The target is a GCN5-related N-acetyltransferase from Exiguobacterium.

Target sequence: MGTIFLRPYQLSDAEQLLELNVKNQLHFEYWMPVKPQANAYTLTKQQERIEQMMENSLSDRSYAFGVFLTENNQLIGDVSAVFVERFPAETCMIGYQLDREHNGKGIMAEAVRQAARILFETHQFHRLRAEVMPENIGSIRVLEKVGFRREGLAKKSLYINGAWEDFILFALLKEEFLFD

Starting nanobody, numbered sequentially along the chain: EVQLVESGGGLVQPGGSLRLSCAASGRTSYIQEMAWFRQAPGQEREFVAGIRLSDGSTLYADSVRGRFTNSRDNSKNTLYLQMNSLRAEDTAVYYCAADLLLRNVFNLGFWWEIYWGQGTLVTVSS

A model of the two together, with the target as the first chain:
Amino acid sequence: MGTIFLRPYQLSDAEQLLELNVKNQLHFEYWMPVKPQANAYTLTKQQERIEQMMENSLSDRSYAFGVFLTENNQLIGDVSAVFVERFPAETCMIGYQLDREHNGKGIMAEAVRQAARILFETHQFHRLRAEVMPENIGSIRVLEKVGFRREGLAKKSLYINGAWEDFILFALLKEEFLFD
Amino acid sequence: EVQLVESGGGLVQPGGSLRLSCAASGRTSYIQEMAWFRQAPGQEREFVAGIRLSDGSTLYADSVRGRFTNSRDNSKNTLYLQMNSLRAEDTAVYYCAADLLLRNVFNLGFWWEIYWGQGTLVTVSS
């Protein structure tokens, strides 16, 4: 039994999702080029977000997995697959976040690995991609531990906090993924 | 901030047609999908039609499939709903919604955010 498990969000998760987002609000928002709405931190808004994530999954537009502690079912983060492109690409982009108190324990690498297995096996993607700012050493390490390869650098590709920022381009192919 | 303004509602006879418009303004670059929802008195808001902005793919509720057509004008950030063969049960306030994918570019988190318009009333009555 692993330390964490992943599953899609359910409406019953709305209170925990609110708690996660409120607890981490300043940390998460600092690097968002576009901030959430002023009323984003309400239970109703979390329910709306979960309903949208559920609808998007049913229509193959995106996937989102809550990251839960096995011992108490506490929601501590998520892994998302967005920008789904089917034939001829069969590709999506991975994003992830973790409660700040659970950083640095190898949890996110395990979560990303579990999500990759689901995306490759259940959802039949050929390729997963990610984009990371060079300064985010922690995320770079997570991606490399899972087996993602650097494919390039998107120079000054996004404006945030007064500057155009570079992003390192990562990818992982199904054939490269080490299944248990 | 994103603002959505609906227009085109009104009174129409059964079998008639209407075209609704939804103009999006503000920080529209992060809009991923736009959709129409409707709410009749005493009922929950229900999905009607959606369009994915990246490739133009559309999705329709079963109750409107074949009668309603969703489309958009990229140059004006405007979503249209052409409603044909209208029925009494189509009477509702129609809302435009925009689903934005916000991103934390350092921690790689994604945040789905839904913006709603104020609604436009469609009444189908003889």
């Amino acid at each position: 039994m692993g330390t964490i498990f992943l599953r899609p969000y359910q409406l019953s998760d709305a209170e925990q999702l609110l708690e996660l987002n409120v607890k981490n609000q300043l940390h998460f928002e600092y690097w968002m080029p576009v901030k959430p709405q002023a009323n984003a931190y309400t239970l109703t808004k979390q329910q709306e977000r979960i309903e949208q994530m559920m609808e998007n999954s049913l229509s193959d537009r995106s996937y989102a997995f809550g990251v839960f502690l096995t011992e108490n079912n506490q929601l501590i983060g998520d892994v998302s697959a967005v920008f789904v492109e089917r034939f001829p690409a069969e590709t999506c982009m991975i994003g992830y976040q973790l409660d700040r108190e659970h950083n640095g324990k190898g949890i996110m690498a395990e979560a990303v690995r579990q999500a990759a297995r689901i995306l490759f096996e259940t959802h039949q993607f050929h390729r997963l991609r990610a984009e990371v700012m060079p300064e985010n050493i922690g995320s770079i390490r997570v991606l490399e531990k899972v087996g993602f390869r650097r494919e390039g650098l998107a120079k000054k590709s996004l404006y945030i906090n007064g500057a155009w920022e570079d992003f390192i381009l990562f990818a992982l192919l199904k054939e490269e993924f080490l299944f248990d | 901030e994103v603002q959505l303004v609906e227009s085109g509602g009104g009174l129409v006879q059964p079998g008639g047609s209407l075209r609704l418009s939804c103009a999006a303004s503000g920080r529209t670059s992060y809009i991923q999908e736009m959709a129409w929802f409707r709410q009749a008195p005493g009922q929950e808001r229900e999905f009607v039609a959606g369009i994915r902005l990246s490739d133009g793919s559309t999705l329709y509720a079963d109750s409107v499939r074949g009668r309603f057509t969703n489309s958009r004008d990229n140059s004006k950030n405007t979503l249209y709903l052409q409603m044909n063969s209208l029925r009494a049960e189509d009477t509702a306030v129609y809302y435009c919604a925009a689903d934005l994918l916000l991103r934390n570019v350092f921690n790689l988190g994604f945040w789905w955010e839904i913006y709603w318009g104020q609604g436009t009333l469609v009444t189908v009555s003889s």

All structures and binding outcomes here are computed predictions, not measurements.

## Leu108 and Ile114

Q: In the binder's CDR3, Leu108 rests against the target's Gly95, Tyr96 and Val132, and Ile114 against its Glu48 and Gln52. What follows from Leu108→Met and Ile114→Arg?

A: Predicted affinity is much higher, and this becomes the working design. Met108 retains a backbone hydrogen bond to the target's Tyr96, while Arg114 adds one to Lys45. Arginine plausibly suits this polar patch, though either change could be responsible.

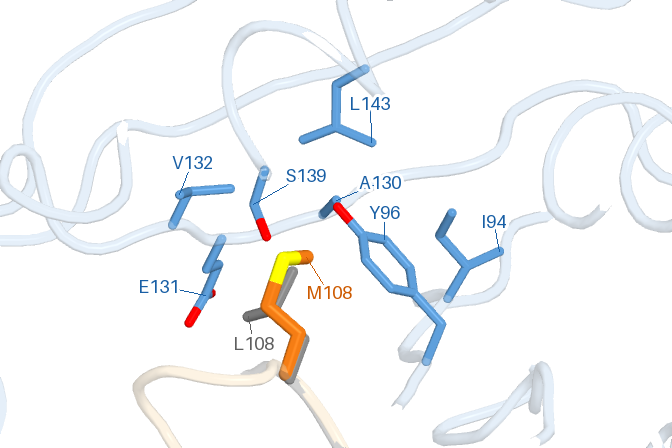
Leu108→Met near the target's Tyr96 and Val132, with the old side chain gray, the new orange and target residues blue. The close-ups each come from a single predicted structure, whose polar contacts are dashed; the text counts only contacts that most of the models share.

## Glu33, Asp99, Phe106 and Met108

Q: Glu33 forms a salt bridge with the target's Arg61, Asp99 hydrogen-bonds to Gln52, Phe106 touches Trp31 and Met133, and Met108 meets Tyr96. How do Glu33→Arg, Asp99→Leu, Phe106→Tyr and Met108→Gly fare?

A: The candidate is far less likely to bind, by the model. Arg33 pairs with the target's Glu55 but sits near the positive Arg61. Leu99 loses its hydrogen bond and Gly108 only grazes the target, both plausible costs.

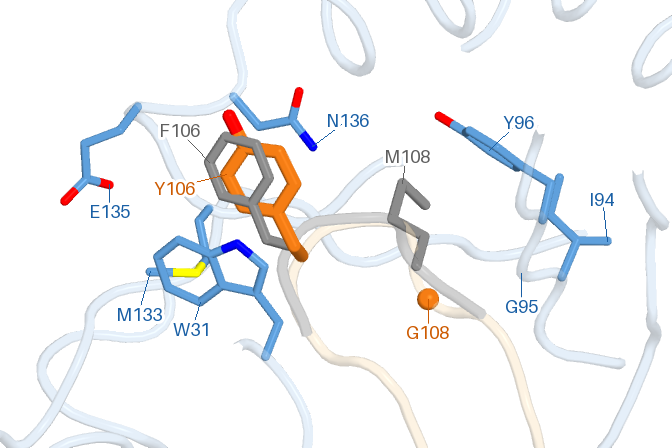
Phe106→Tyr and Met108→Gly near the target's Trp31, Tyr96 and Asn136.

## Tyr30, Leu102, Val105 and Phe110

Q: Tyr30 and Leu102 touch the target's Val34, Val105 nestles against Trp31, Ile160 and Phe167, and Phe110 covers Val82, Met93 and Gly95. What about Tyr30→Phe, Leu102→Gln, Val105→Phe and Phe110→Pro?

A: Predicted affinity is far lower, and the model cannot place the binder reliably. Phenylalanine may crowd valine's niche, or proline may distort the loop.

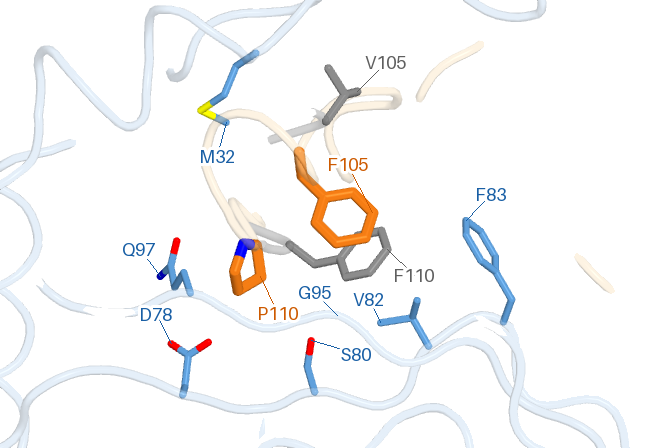
Val105→Phe and Phe110→Pro laid onto the earlier design's pose, near the target's Met32, Val82 and Gly95.

## Gly109 and Phe110

Q: Gly109 bonds backbone to backbone with the target's Tyr96, next to Phe110 on its hydrophobic patch. What do Gly109→Tyr and Phe110→Leu do?

A: They lower predicted affinity. Tyr109 hydrogen-bonds to the target's Asp78 and Gln97 but gives up its backbone bond, and Leu110 holds only Val82. The new polar contacts apparently cannot offset what is lost.

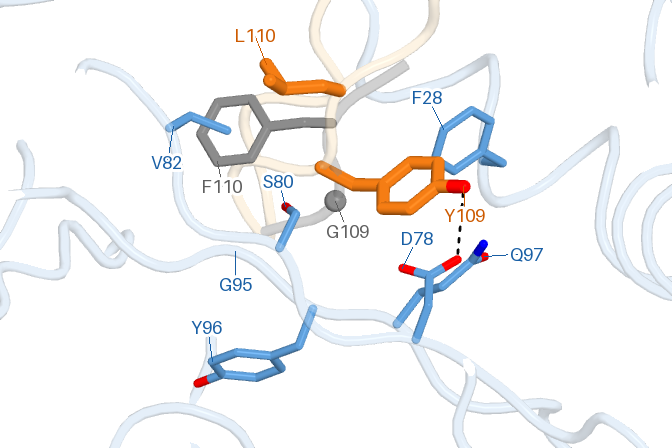
Gly109→Tyr and Phe110→Leu near the target's Asp78, Val82 and Gln97.

## Leu102 and Trp111

Q: Leu102 lies against the target's Met32, Val34 and Pro36, while Trp111 spans Asn21, Met32, Pro36, Tyr41 and Arg49. How does the model respond to Leu102→Tyr and Trp111→His?

A: Binding becomes much less likely, by the model. Tyr102 loses the target's Pro36, and His111 keeps only Met32 while adding a hydrogen bond to Gln97. Histidine is probably too small to fill tryptophan's place.

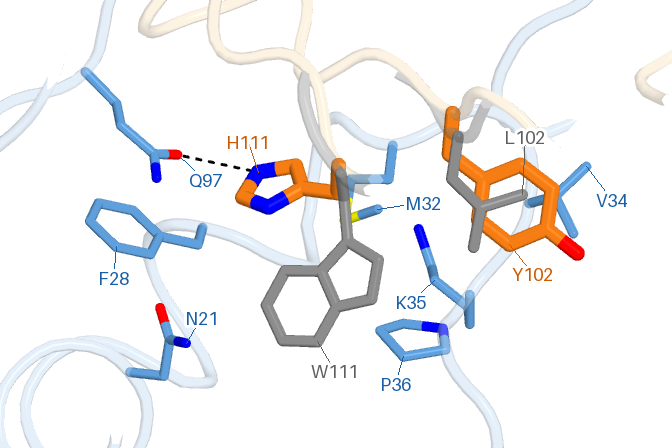
Trp111→His and Leu102→Tyr near the target's Asn21, Met32 and Pro36.

## Tyr30, Glu33, Leu59 and Asn107

Q: Tyr30 touches the target's Val34 and Glu33 pairs with Arg61, while Leu59 brushes Ser59 and Asn107 skims His27 and Phe28. What comes of Tyr30→Arg, Glu33→Trp, Leu59→Thr and Asn107→Gln?

A: Predicted affinity is about the same, so the working design stays. Gln107 hydrogen-bonds to the target's His27 and the Leu98 backbone, and Trp33 leans on Arg61, but Arg30 and Thr59 find no lasting contact. Gains and losses may cancel.

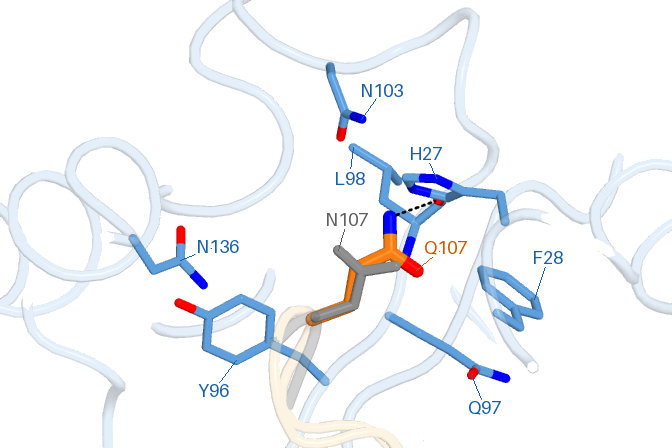
Asn107→Gln near the target's His27, Phe28 and Leu98.

## Leu101, Asn104, Phe106 and Trp111

Q: Leu101 touches the target's Val82 and Phe83, Asn104 hydrogen-bonds to the Phe28 backbone, Phe106 meets Trp31, and Trp111 reaches Tyr41 and Arg49. What happens with Leu101→Phe, Asn104→Val, Phe106→Ile and Trp111→Lys?

A: Predicted affinity falls steeply, and no dependable pose emerges. Valine's side chain cannot hydrogen-bond, and lysine would bring positive charge near the target's Arg49; either might contribute.

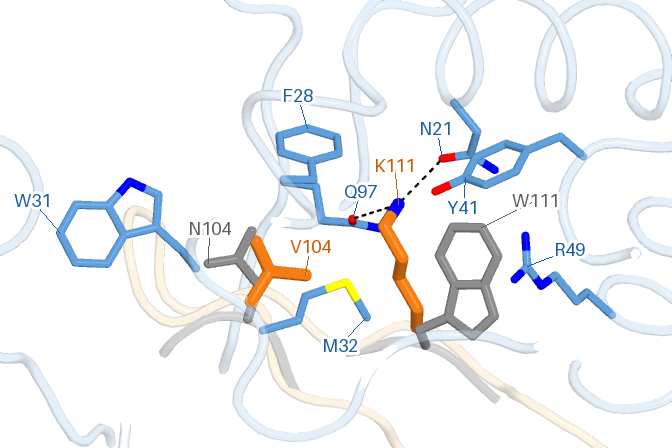
Trp111→Lys and Asn104→Val near the target's Phe28, Tyr41 and Arg49.

## Tyr30, Leu102, Asn104 and Phe106

Q: These binder residues line the target's stretch from Phe28 to Pro36. Where do Tyr30→His, Leu102→Gly, Asn104→Tyr and Phe106→Leu lead?

A: By the model, the candidate is much less likely to bind. His30 and Leu106 stay in touch with the target, but Gly102 loses contact and Tyr104 drops the bond to Phe28. The binder's Val105 also loses its backbone bond to the target's Trp31, suggesting a displaced loop.

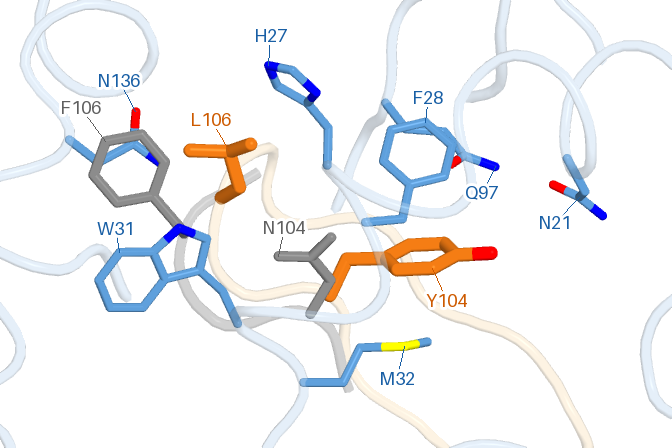
Phe106→Leu and Asn104→Tyr near the target's Phe28, Trp31 and Asn136.

## Phe106, Asn107, Met108 and Arg114

Q: Phe106 touches the target's Trp31, Asn107 skims Tyr96, Met108 reaches Val132, and Arg114 contacts Lys45 and Glu48. What is the effect of Phe106→Pro, Asn107→Gly, Met108→Leu and Arg114→Ile?

A: Predicted affinity is much lower. Leu108 loses the target's Val132, and Ile114 loses Lys45 and Glu48. Undoing the earlier changes probably costs something, and proline beside glycine may also reshape the loop.

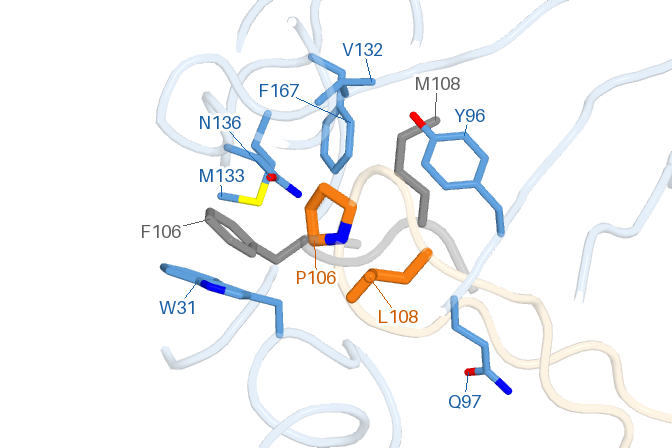
Phe106→Pro and Met108→Leu near the target's Trp31, Tyr96 and Val132.

## Leu101 and Gly109

Q: Leu101 sits on the target's Val82 and Phe83, and Gly109 bonds to the Tyr96 backbone. How do Leu101→Phe and Gly109→Ser compare?

A: This candidate is less likely to bind, by the model. Both positions keep their partners, and Ser109 adds the target's Gln25 and Gln97. The binder's Val105 slips off the target's Pro33 and Leu158, but the contacts give no clear explanation.

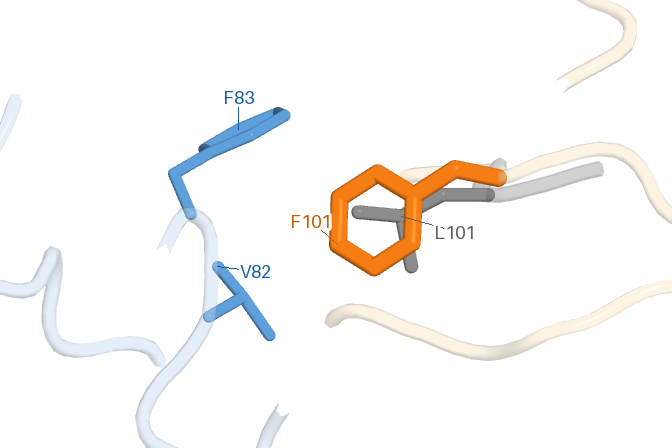
Leu101→Phe beside the target's Val82 and Phe83.

## Leu102 and Asn104

Q: Both binder residues touch the target's Met32, and Asn104 also meets Phe28 and Trp31. What do Leu102→Tyr and Asn104→Ser bring?

A: Predicted affinity drops. Tyr102 trades the target's Met32 for Lys35, while Ser104 preserves the hydrogen bond to Phe28 but loses Trp31. Side-chain fit seems to matter here beyond that bond alone.

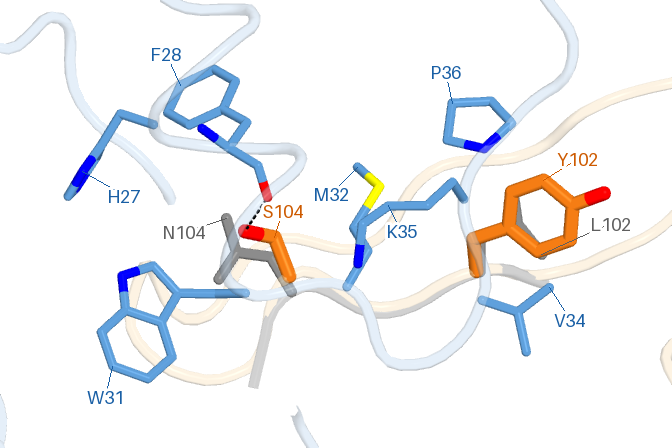
Asn104→Ser and Leu102→Tyr near the target's Phe28, Met32 and Lys35.

## Arg52 and Gly109

Q: In CDR2, Arg52 lies against the target's Arg61 and hydrogen-bonds to the Val84 backbone; in CDR3, Gly109 bonds to the target's Tyr96. What results from Arg52→Trp and Gly109→Thr?

A: Predicted affinity is higher, and both changes enter the working design. Trp52 rests on the target's Arg61, which now bonds to the binder's Asp55 and Ser57 instead of Glu33. Thr109 hydrogen-bonds to the target's Tyr96 backbone and touches Gln97. Removing a positive charge beside Arg61 may help, though neither change is tested alone.

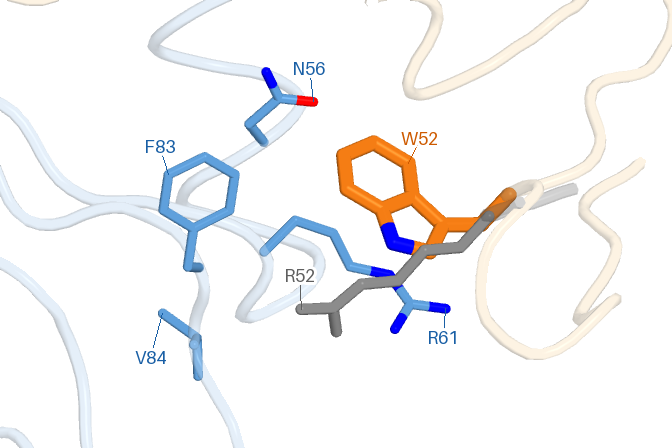
Arg52→Trp near the target's Asn56, Arg61 and Val84.

## Leu102 and Asn104

Q: Leu102 now touches the target's Met32 and Val34, and Asn104 holds Phe28 and Trp31. What about Leu102→Val and Asn104→Tyr?

A: The model makes binding far less likely. Val102 scarcely reaches the target, Tyr104 loses the Phe28 bond, and the binder's Val105 parts from the target's Trp31. As in the earlier Tyr104 candidate, the bulky ring may push the loop aside.

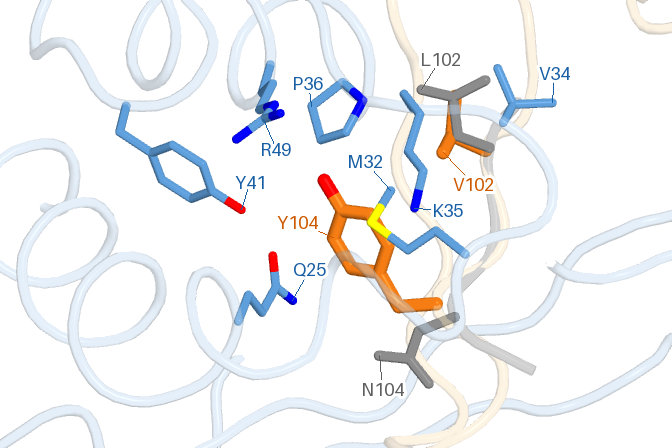
Asn104→Tyr and Leu102→Val near the target's Gln25, Met32 and Val34.

## Arg103 and Arg114

Q: Arg103 forms a salt bridge with the target's Glu131, and Arg114 now forms one with Glu55. How do Arg103→Gly and Arg114→Ser fare?

A: Predicted affinity is far lower, with no trustworthy placement of the binder. Both positive charges disappear from beside acidic partners, and glycine may loosen the loop; their shares cannot be separated.

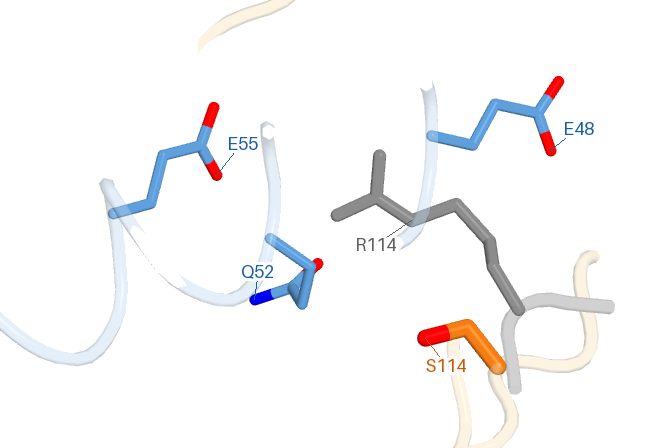
Arg114→Ser near the target's Glu48, Gln52 and Glu55.

## Tyr30, Arg103, Phe106 and Trp112

Q: Tyr30 touches the target's Val34, Arg103 pairs with Glu131, Phe106 meets Trp31 and Asn136, and Trp112 holds Arg49 and Gln52. What follows from Tyr30→Trp, Arg103→Asn, Phe106→Lys and Trp112→Leu?

A: The candidate is much less likely to bind, by the model. Lys106 takes over the salt bridge to the target's Glu131 but leaves Trp31 and Asn136, and Leu112 makes only faint contact. The binder's Asn104 and Val105 also lose their holds on the target's Trp31, so the loop has probably shifted.

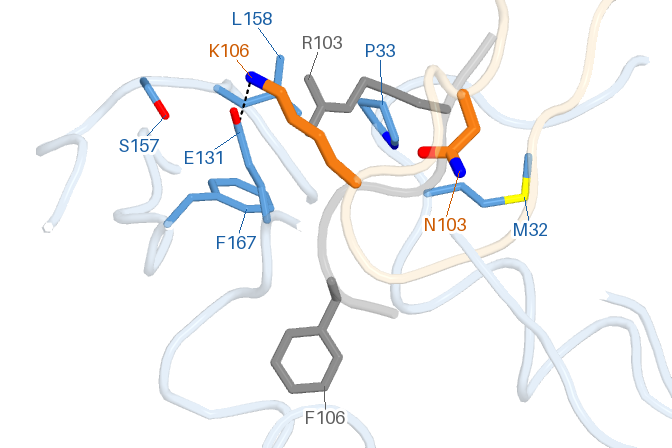
Phe106→Lys and Arg103→Asn near the target's Pro33, Glu131 and Phe167, with the old binder laid onto the new pose.

## Tyr30 and Thr109

Q: Tyr30 rests on the target's Val34, while Thr109 bonds to Tyr96 and touches Gln97. What do Tyr30→Leu and Thr109→Val do?

A: Predicted affinity is essentially unchanged, and the working design stays. Leu30 still touches the target's Val34. Val109 loses the hydrogen bond but lies against Phe28 and Gln97, suggesting that a small branched shape can suffice without a hydroxyl.

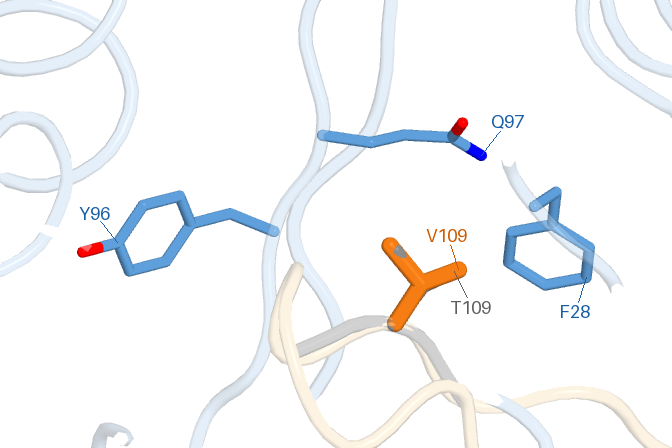
Thr109→Val near the target's Phe28, Tyr96 and Gln97.

## Arg27, Glu33, Arg103 and Phe106

Q: Arg27 touches the target's Val34, Glu33 now only brushes Asn56, Arg103 pairs with Glu131, and Phe106 meets Trp31, Met133, Glu135 and Asn136. What comes of Arg27→Ser, Glu33→Lys, Arg103→Lys and Phe106→Arg?

A: Binding is more likely, by the model, and this becomes the working design. Lys33 forms a salt bridge with the target's Glu55, Ser27 keeps Val34, and Arg106 keeps Trp31 and the backbone bond to Asn136. Lys103 loses its salt bridge, which therefore seems dispensable. The new Glu55 pairing may help, but Arg33 made it too in a candidate that fared poorly, so context probably matters.

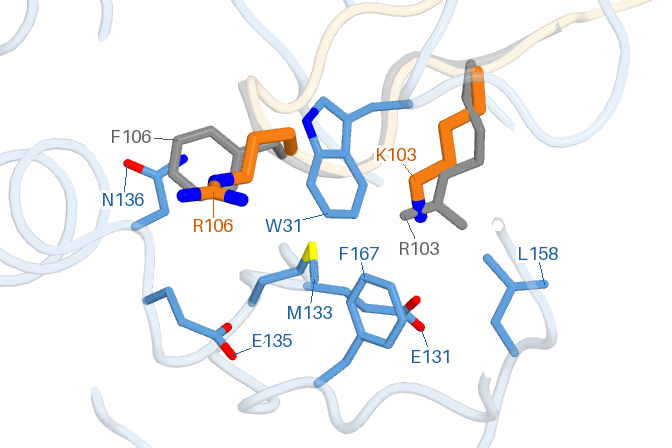
Phe106→Arg and Arg103→Lys near the target's Trp31, Glu131 and Asn136.

## What the target wants

This last working design is the best overall, with much higher predicted affinity than the start. It carries Arg27→Ser, Glu33→Lys, Arg52→Trp, Arg103→Lys, Phe106→Arg, Leu108→Met, Gly109→Thr and Ile114→Arg.

Final sequence: EVQLVESGGGLVQPGGSLRLSCAASGSTSYIQKMAWFRQAPGQEREFVAGIWLSDGSTLYADSVRGRFTNSRDNSKNTLYLQMNSLRAEDTAVYYCAADLLLKNVRNMTFWWERYWGQGTLVTVSS

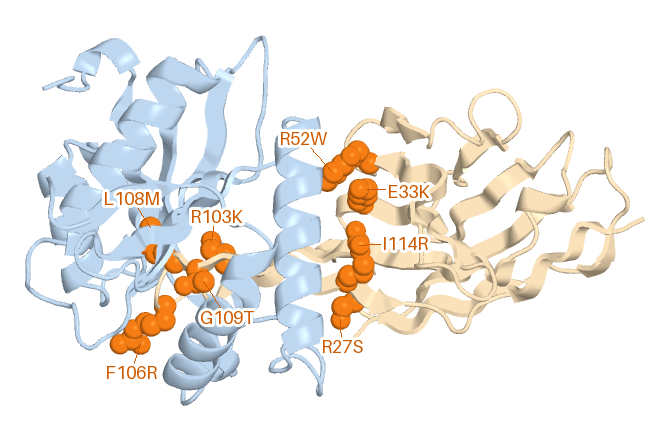
The whole final complex, with the target pale blue, the binder pale orange and side chains that differ from the start as orange spheres.

Because the changes come in groups, single-position lessons are inferences. The predictions favor an interface carried by CDR3, with hydrophobic side chains at its core: Leu101 and Phe110 around the target's Val82, Leu102 on Met32 and Val34, Val105 against Trp31 and Phe167, and Met108 by Tyr96 and Val132. They also favor a large aromatic, Trp111, by the target's Tyr41 and Arg49, and a compact hydrogen-bonding Asn104 at the Phe28 backbone.

Around that core, the model prefers the binder's Arg114 and Lys33 facing the target's Glu55, and Trp52, Asp55 and Ser57 surrounding the target's Arg61. Binder position 109 accepts small branched residues, 106 can be phenylalanine or arginine, and 30 is comparatively tolerant.

The predictions argue against replacing the binder's Leu102 or Asn104, shrinking Phe110 or Trp111, and introducing glycine or proline into CDR3. New contacts rarely seem to pay when the loop loses its hold on the target's Trp31.